The target is a pyridoxamine 5'-phosphate oxidase family protein from an unclassified Streptomyces, possibly a single domain of it. Its site combines helical surface, a stretch of strand and adjoining loops, and the binder is a helical miniprotein of 64 residues.

Target sequence: MPTDDDRALQLLTSVPFGRVTTSMRAMPFVAPARHFVGADSVVLRMHKGLGYHRACGGSVVTYSADNFGSGERNLWSVQCTGTAQLTAPTPRETALFEAEPQPLQVDSEPFEPVYLRLVPQFVIVHTLDYAVERQVRHAASTII

Starting binder sequence: SVLEILEKAAEIVEKSGDEDAMEELLLILNRAVQYYNEEAGDKELAQKIADLFQEVRKKELASR

All structures and binding effects described here are inferred by computation, not observed in experiment.

The target presents Q10 and T13 on a helix and F36 and V37 on a strand, with the charged D6, D40, E72 and R92 around them. The binder meets this surface with its second and third helices. Substitutions always refer to the binder, and each design is compared with the working design, the best so far.

With D20->E/Q54->L, affinity for the target will probably decrease. Binder D20 only grazes target R92, whereas Q54, on the third helix, hydrogen-bonds to the backbone of target D6. Leucine cannot make that bond, but the variant has no reliable placement on the target, and neither substitution can be singled out.

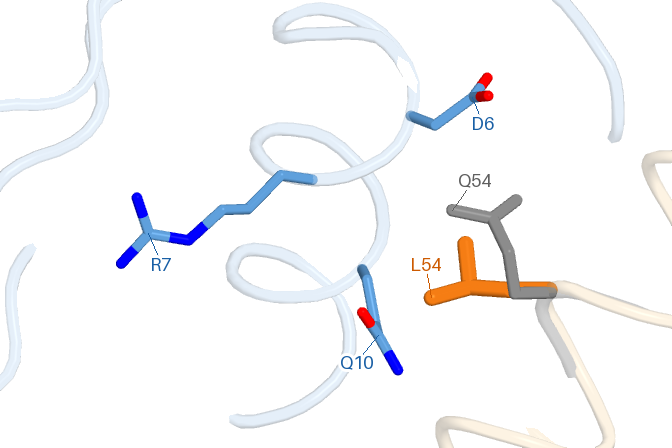
Q54->L overlaid on the earlier pose near target D6, R7 and Q10, with the old side chain gray, the new one orange and target residues blue. These views use one predicted model apiece and draw its polar contacts as dashes; the description keeps to bonds found in a majority of the models.

The variant Q34->Y/D51->L brings a predicted loss of affinity. Binder Q34, on the second helix, hydrogen-bonds to target R34 and the backbone of V15, while binder D51 bonds to target Q10. The variant's position is uncertain; a bulky ring and a nonpolar side chain plausibly suit these polar partners less well.

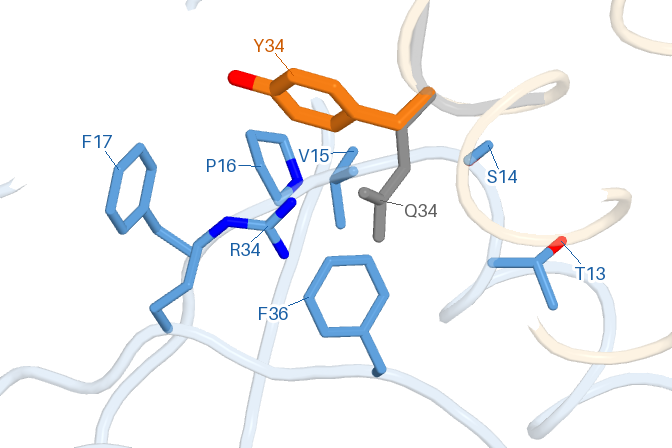
Q34->Y overlaid on the earlier pose near target V15, P16, R34 and F36.

Relative to the working design, L25->E gives an equivalent predicted binder. Neither residue at this second-helix position keeps contact with the target, which may explain why the added charge matters so little. The starting sequence stays in place.

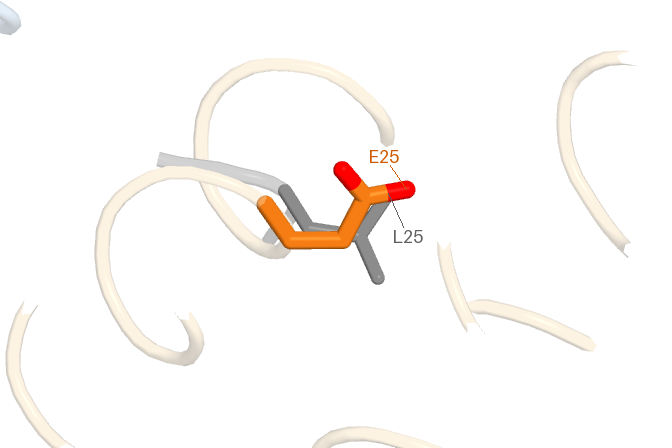
L25->E, with no target residue near enough to be drawn.

As for F53->L, the binder is expected to bind worse. Its third-helix phenylalanine rests against target T13 and V37. Leucine is also hydrophobic, but smaller and not flat, and the complex no longer settles convincingly. The inference is that hydrophobicity alone is insufficient here.

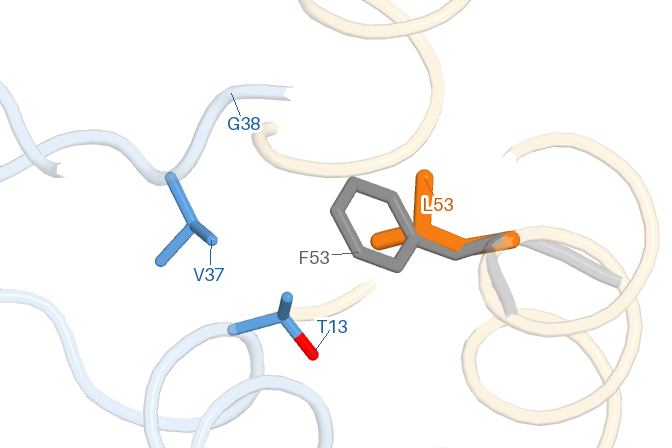
F53->L overlaid on the earlier pose near target T13, V37 and G38.

With V33->T/Q54->L, affinity will probably fall. Binder V33, on the second helix, lies against target T13 and S14. Threonine keeps its branched shape and adds a hydroxyl, while leucine again removes the capacity to bond to the backbone of target D6. No dependable pose emerges to separate their effects.

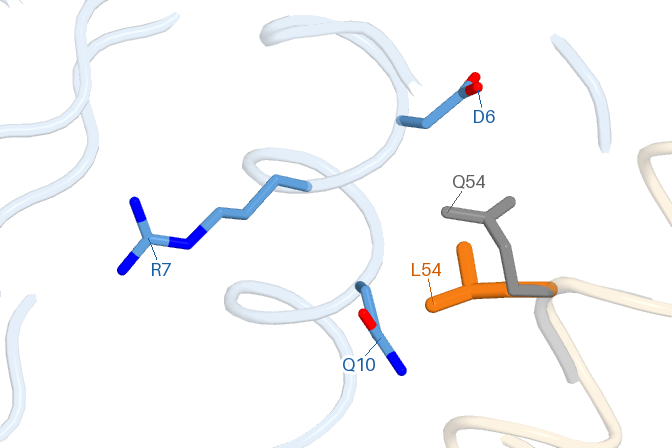
Q54->L overlaid on the earlier pose beside target D6, R7 and Q10.

The variant L61->W shows a predicted affinity loss. Binder L61, late in the third helix, touches target A39. An indole may be too bulky beside this loop, although the variant is too uncertainly placed to show a clash.

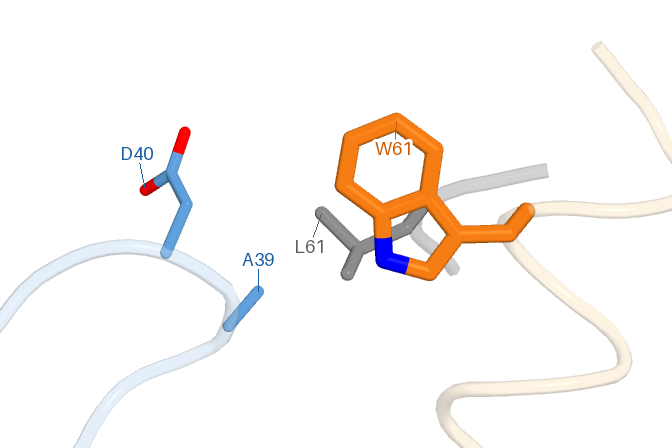
L61->W overlaid on the earlier pose near target A39 and D40.

Against the working design, Q34->H/D51->Y makes a poorer predicted binder, again without a trustworthy pose. Both new side chains can hydrogen-bond, but their rigid rings may not reproduce the original bonds to target V15, R34 and Q10. Either substitution could be responsible.

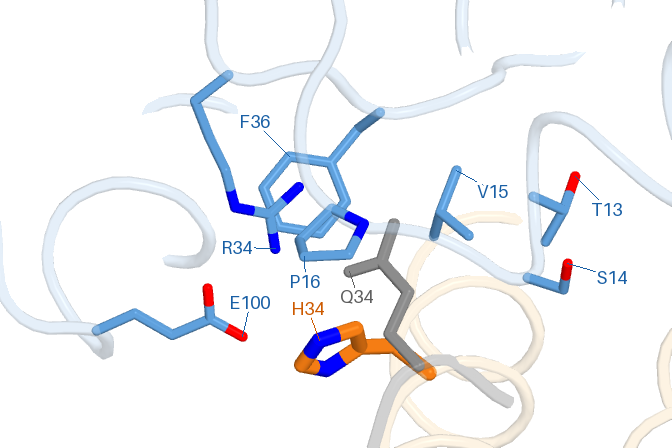
Q34->H among target residues including V15, P16, R34 and F36.

As for V33->T/E60->Y, the modelled binding improves. Binder T33 keeps valine's contacts with target T13 and S14, and its hydroxyl may suit those polar neighbors. On the third helix, Y60 lies against target A39, which glutamate scarcely reached. Binder Q34 also gains a main-chain hydrogen bond with target T13 and contact with F36. The credit cannot be divided, and both substitutions enter the working design.

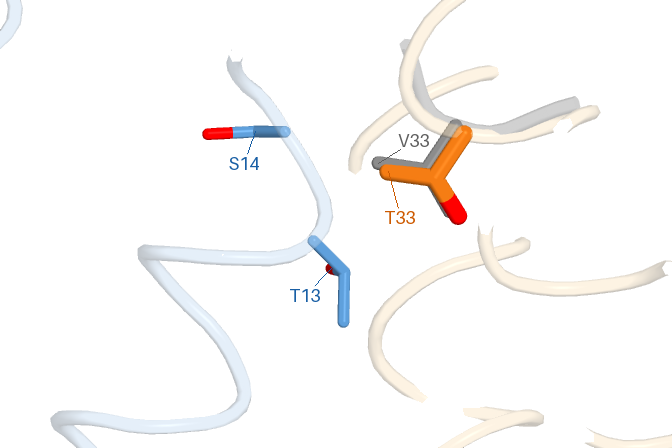
V33->T beside target T13 and S14.

In the event of F53->L/R64->Y, affinity will probably drop sharply. The binder gives up its ring over target T13 and V37, together with the charge that pairs its terminal R64 with target D40. The variant cannot be placed with confidence. Since F53->L is already unfavorable alone, the cost of losing the salt bridge is unclear.

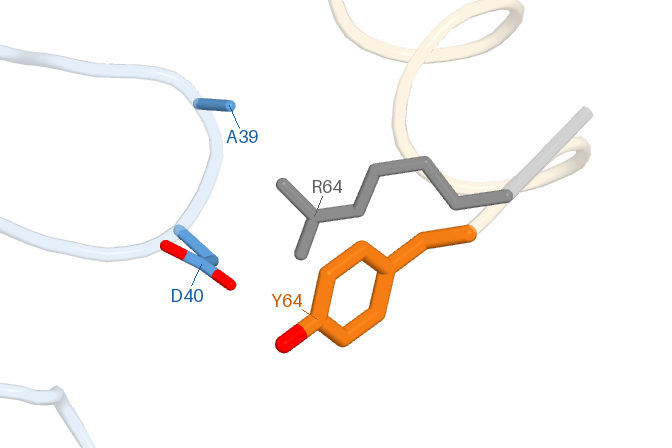
R64->Y overlaid on the earlier pose near target A39 and D40.

The variant K43->R/A50->S yields a predicted gain. Both positions lie on the binder's third helix. R43 preserves the salt bridge to target E72, and its broader guanidinium group adds a hydrogen bond to the backbone of S70. Where alanine rested against target Q10, the small, polar S50 bonds to both Q10 and T13. Elsewhere, binder Q54 gains contact with Q10, and binder R31 leaves target E100 and the like-charged R34. Any of these changes may help, and the pair is carried forward.

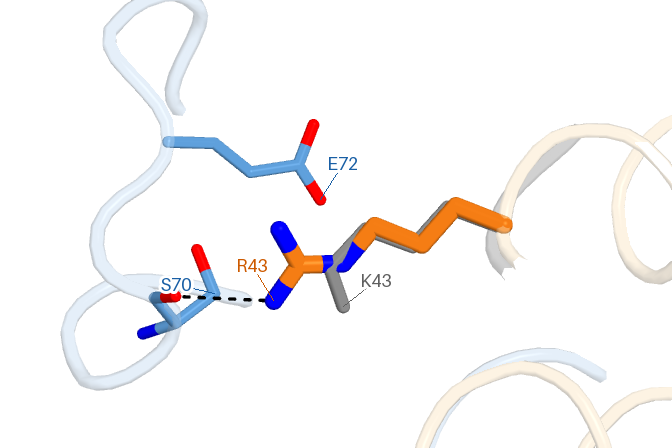
K43->R beside target S70 and E72.

Relative to the working design, S50->E/R57->N makes a far poorer predicted binder, with no settled pose. Glutamate may crowd the space beside target Q10 and T13. Asparagine lacks the charge and reach with which binder R57 pairs with target D6 and bonds to the backbone of A39. Either could account for the loss.

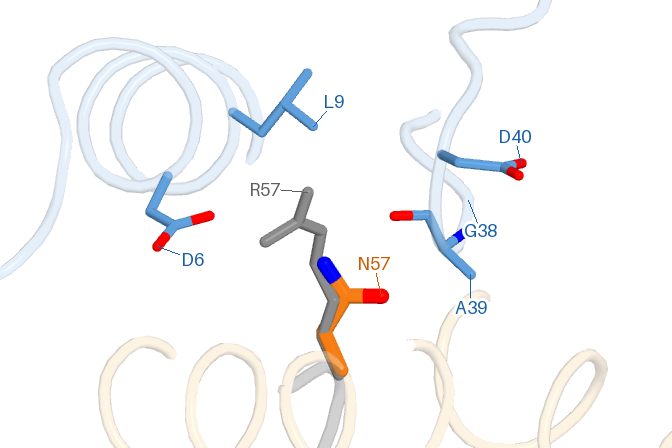
R57->N overlaid on the earlier pose near target D6, A39 and D40.

As for N30->F/R64->L, expected binding is much weaker. Binder N30, on the second helix, hydrogen-bonds to the backbones of target T13 and V37, linking helix and strand. Phenylalanine cannot make these bonds, and leucine cannot replace the salt bridge to target D40. The resulting arrangement is uncertain, as is each substitution's share.

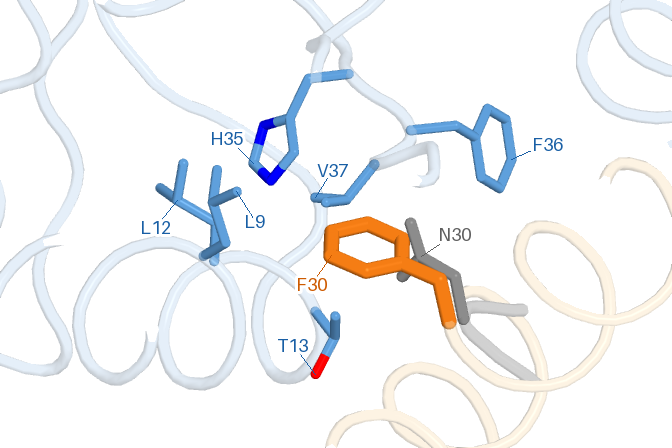
N30->F overlaid on the earlier pose near target T13, F36 and V37.

With F53->W, affinity will probably increase. Tryptophan retains the contacts with target T13 and V37 and extends to L9 and Q10. Taken with the leucine result, this suggests that the patch rewards a broad aromatic face. W53 joins the working design.

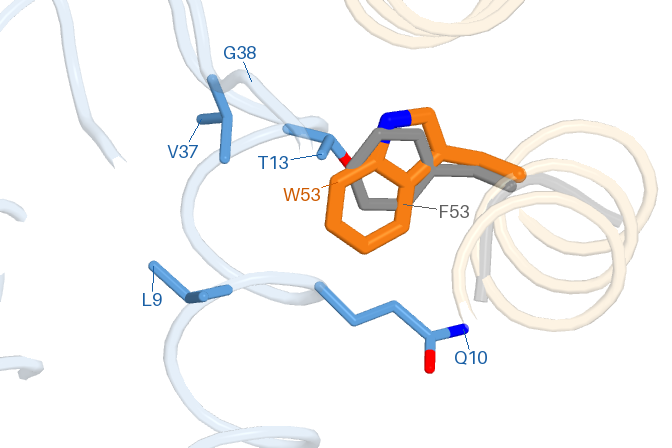
F53->W against target L9, Q10, T13 and V37.

The variant R43->K/Q54->L is at about parity in predicted affinity. Lysine keeps the salt bridge to target E72 but loses the bond to S70. Leucine trades hydrogen bonds to target D6 and Q10 for nonpolar contact with P2, D6 and Q10. The bond from binder S50 to target T13 and the salt bridge from binder K58 to target D6 also disappear. Added packing may offset these losses, and the working design is unchanged.

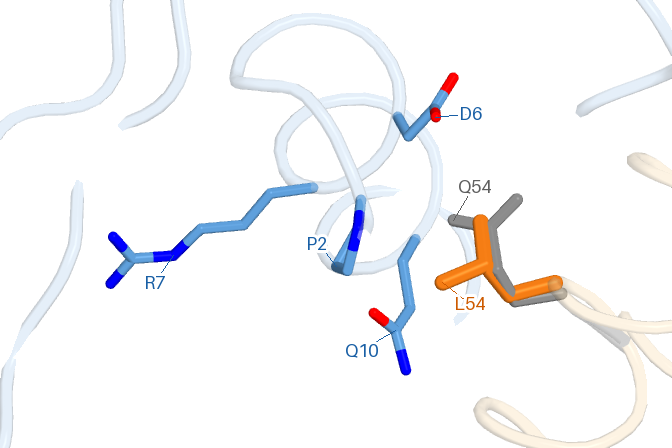
Q54->L beside target P2, D6, R7 and Q10.

Compared with the working design, E38->K/W53->I makes a much poorer predicted binder that finds no reliable position. Lysine reverses a second-helix charge beside target P16, and isoleucine removes the aromatic surface spanning target L9 to V37. The latter fits the earlier pattern at position 53, though the charge reversal may contribute.

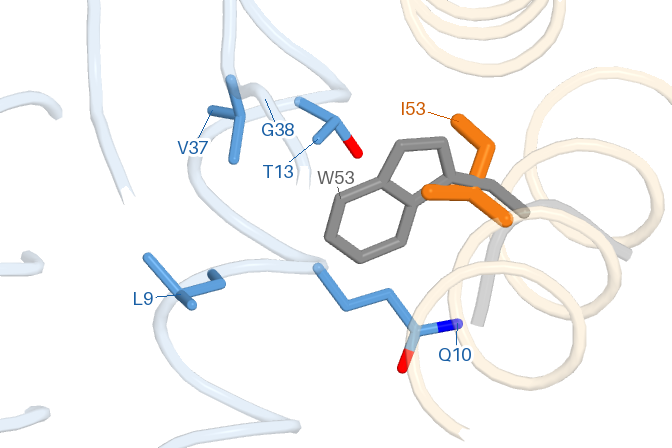
W53->I near target L9, Q10, T13 and V37.

As for N30->S, the binder is predicted to bind worse. Serine still touches target T13, but loses both backbone hydrogen bonds and the contacts with F36 and V37. Binder S50 also loses its bond to T13 and Q54 its packing against Q10, while Q34 gains a main-chain bond to T13. Serine appears too short to bridge helix and strand.

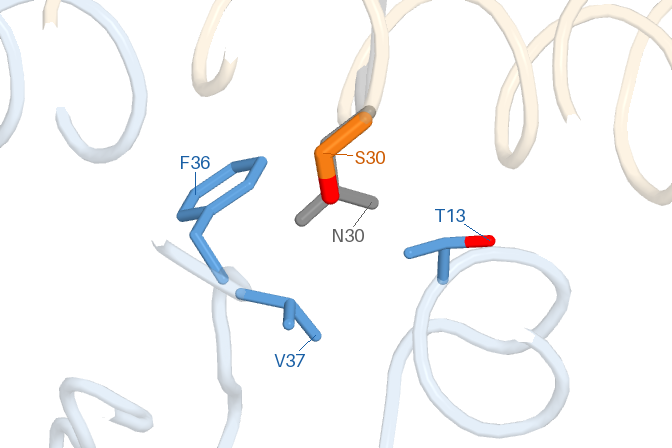
N30->S near target T13, F36 and V37.

With E24->D/Q54->L, affinity will probably rise. On the binder's second helix, the shorter D24 keeps the salt bridge to target R92. L54 lies against target D6 and Q10 without glutamine's hydrogen bonds. Binder S50 gains packing against Q10 but loses its bond to T13, and binder K58 loses its salt bridge to D6. These contacts do not readily explain the gain. Q54->L has now appeared in worse, equivalent and better designs, never alone, so its value may depend on context. Both substitutions are kept.

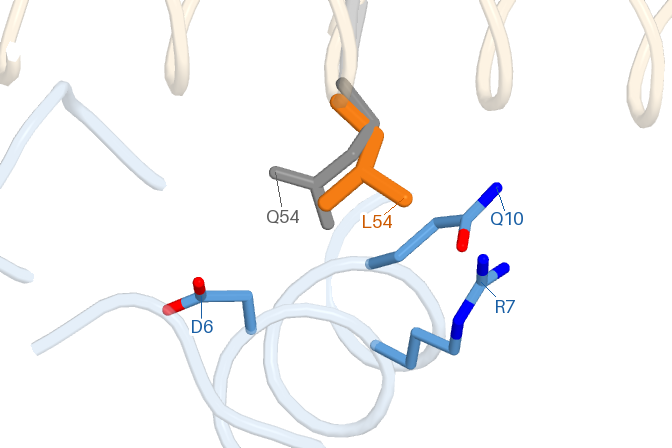
Q54->L beside target D6, R7 and Q10.

This design is the best overall, with a confidently modelled interface and far better predicted binding than the start. It carries E24->D/V33->T/K43->R/A50->S/F53->W/Q54->L/E60->Y.

Final binder sequence: SVLEILEKAAEIVEKSGDEDAMEDLLLILNRATQYYNEEAGDRELAQKISDLWLEVRKKYLASR

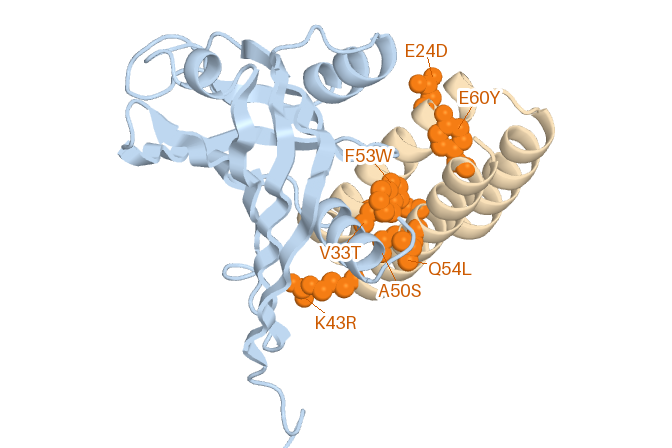
The final complex, with the target pale blue, the binder pale orange and the side chains that differ from the start as orange spheres.

The predictions favor, most clearly, a large aromatic at binder position 53, covering target L9, Q10, T13 and V37, and an asparagine at 30, bonding to the backbones of T13 and V37. On evidence from paired substitutions only, they favor small polar residues at binder 33 and 50, glutamine at 34, aspartate at 51 and tyrosine at 60, with leucine acceptable at 54 in the later designs. Around this center, the best model matches charges: an acid at binder 24 faces target R92, and arginines at 43, 57 and 64 face target E72, D6 and D40.

The predictions disfavor aliphatic residues at binder 53, serine at 30 and tryptophan at 61. Less certainly, they argue against rings at 30 and 34, glutamate at 50, lysine at 38, and removing the positive charge at 57 or 64.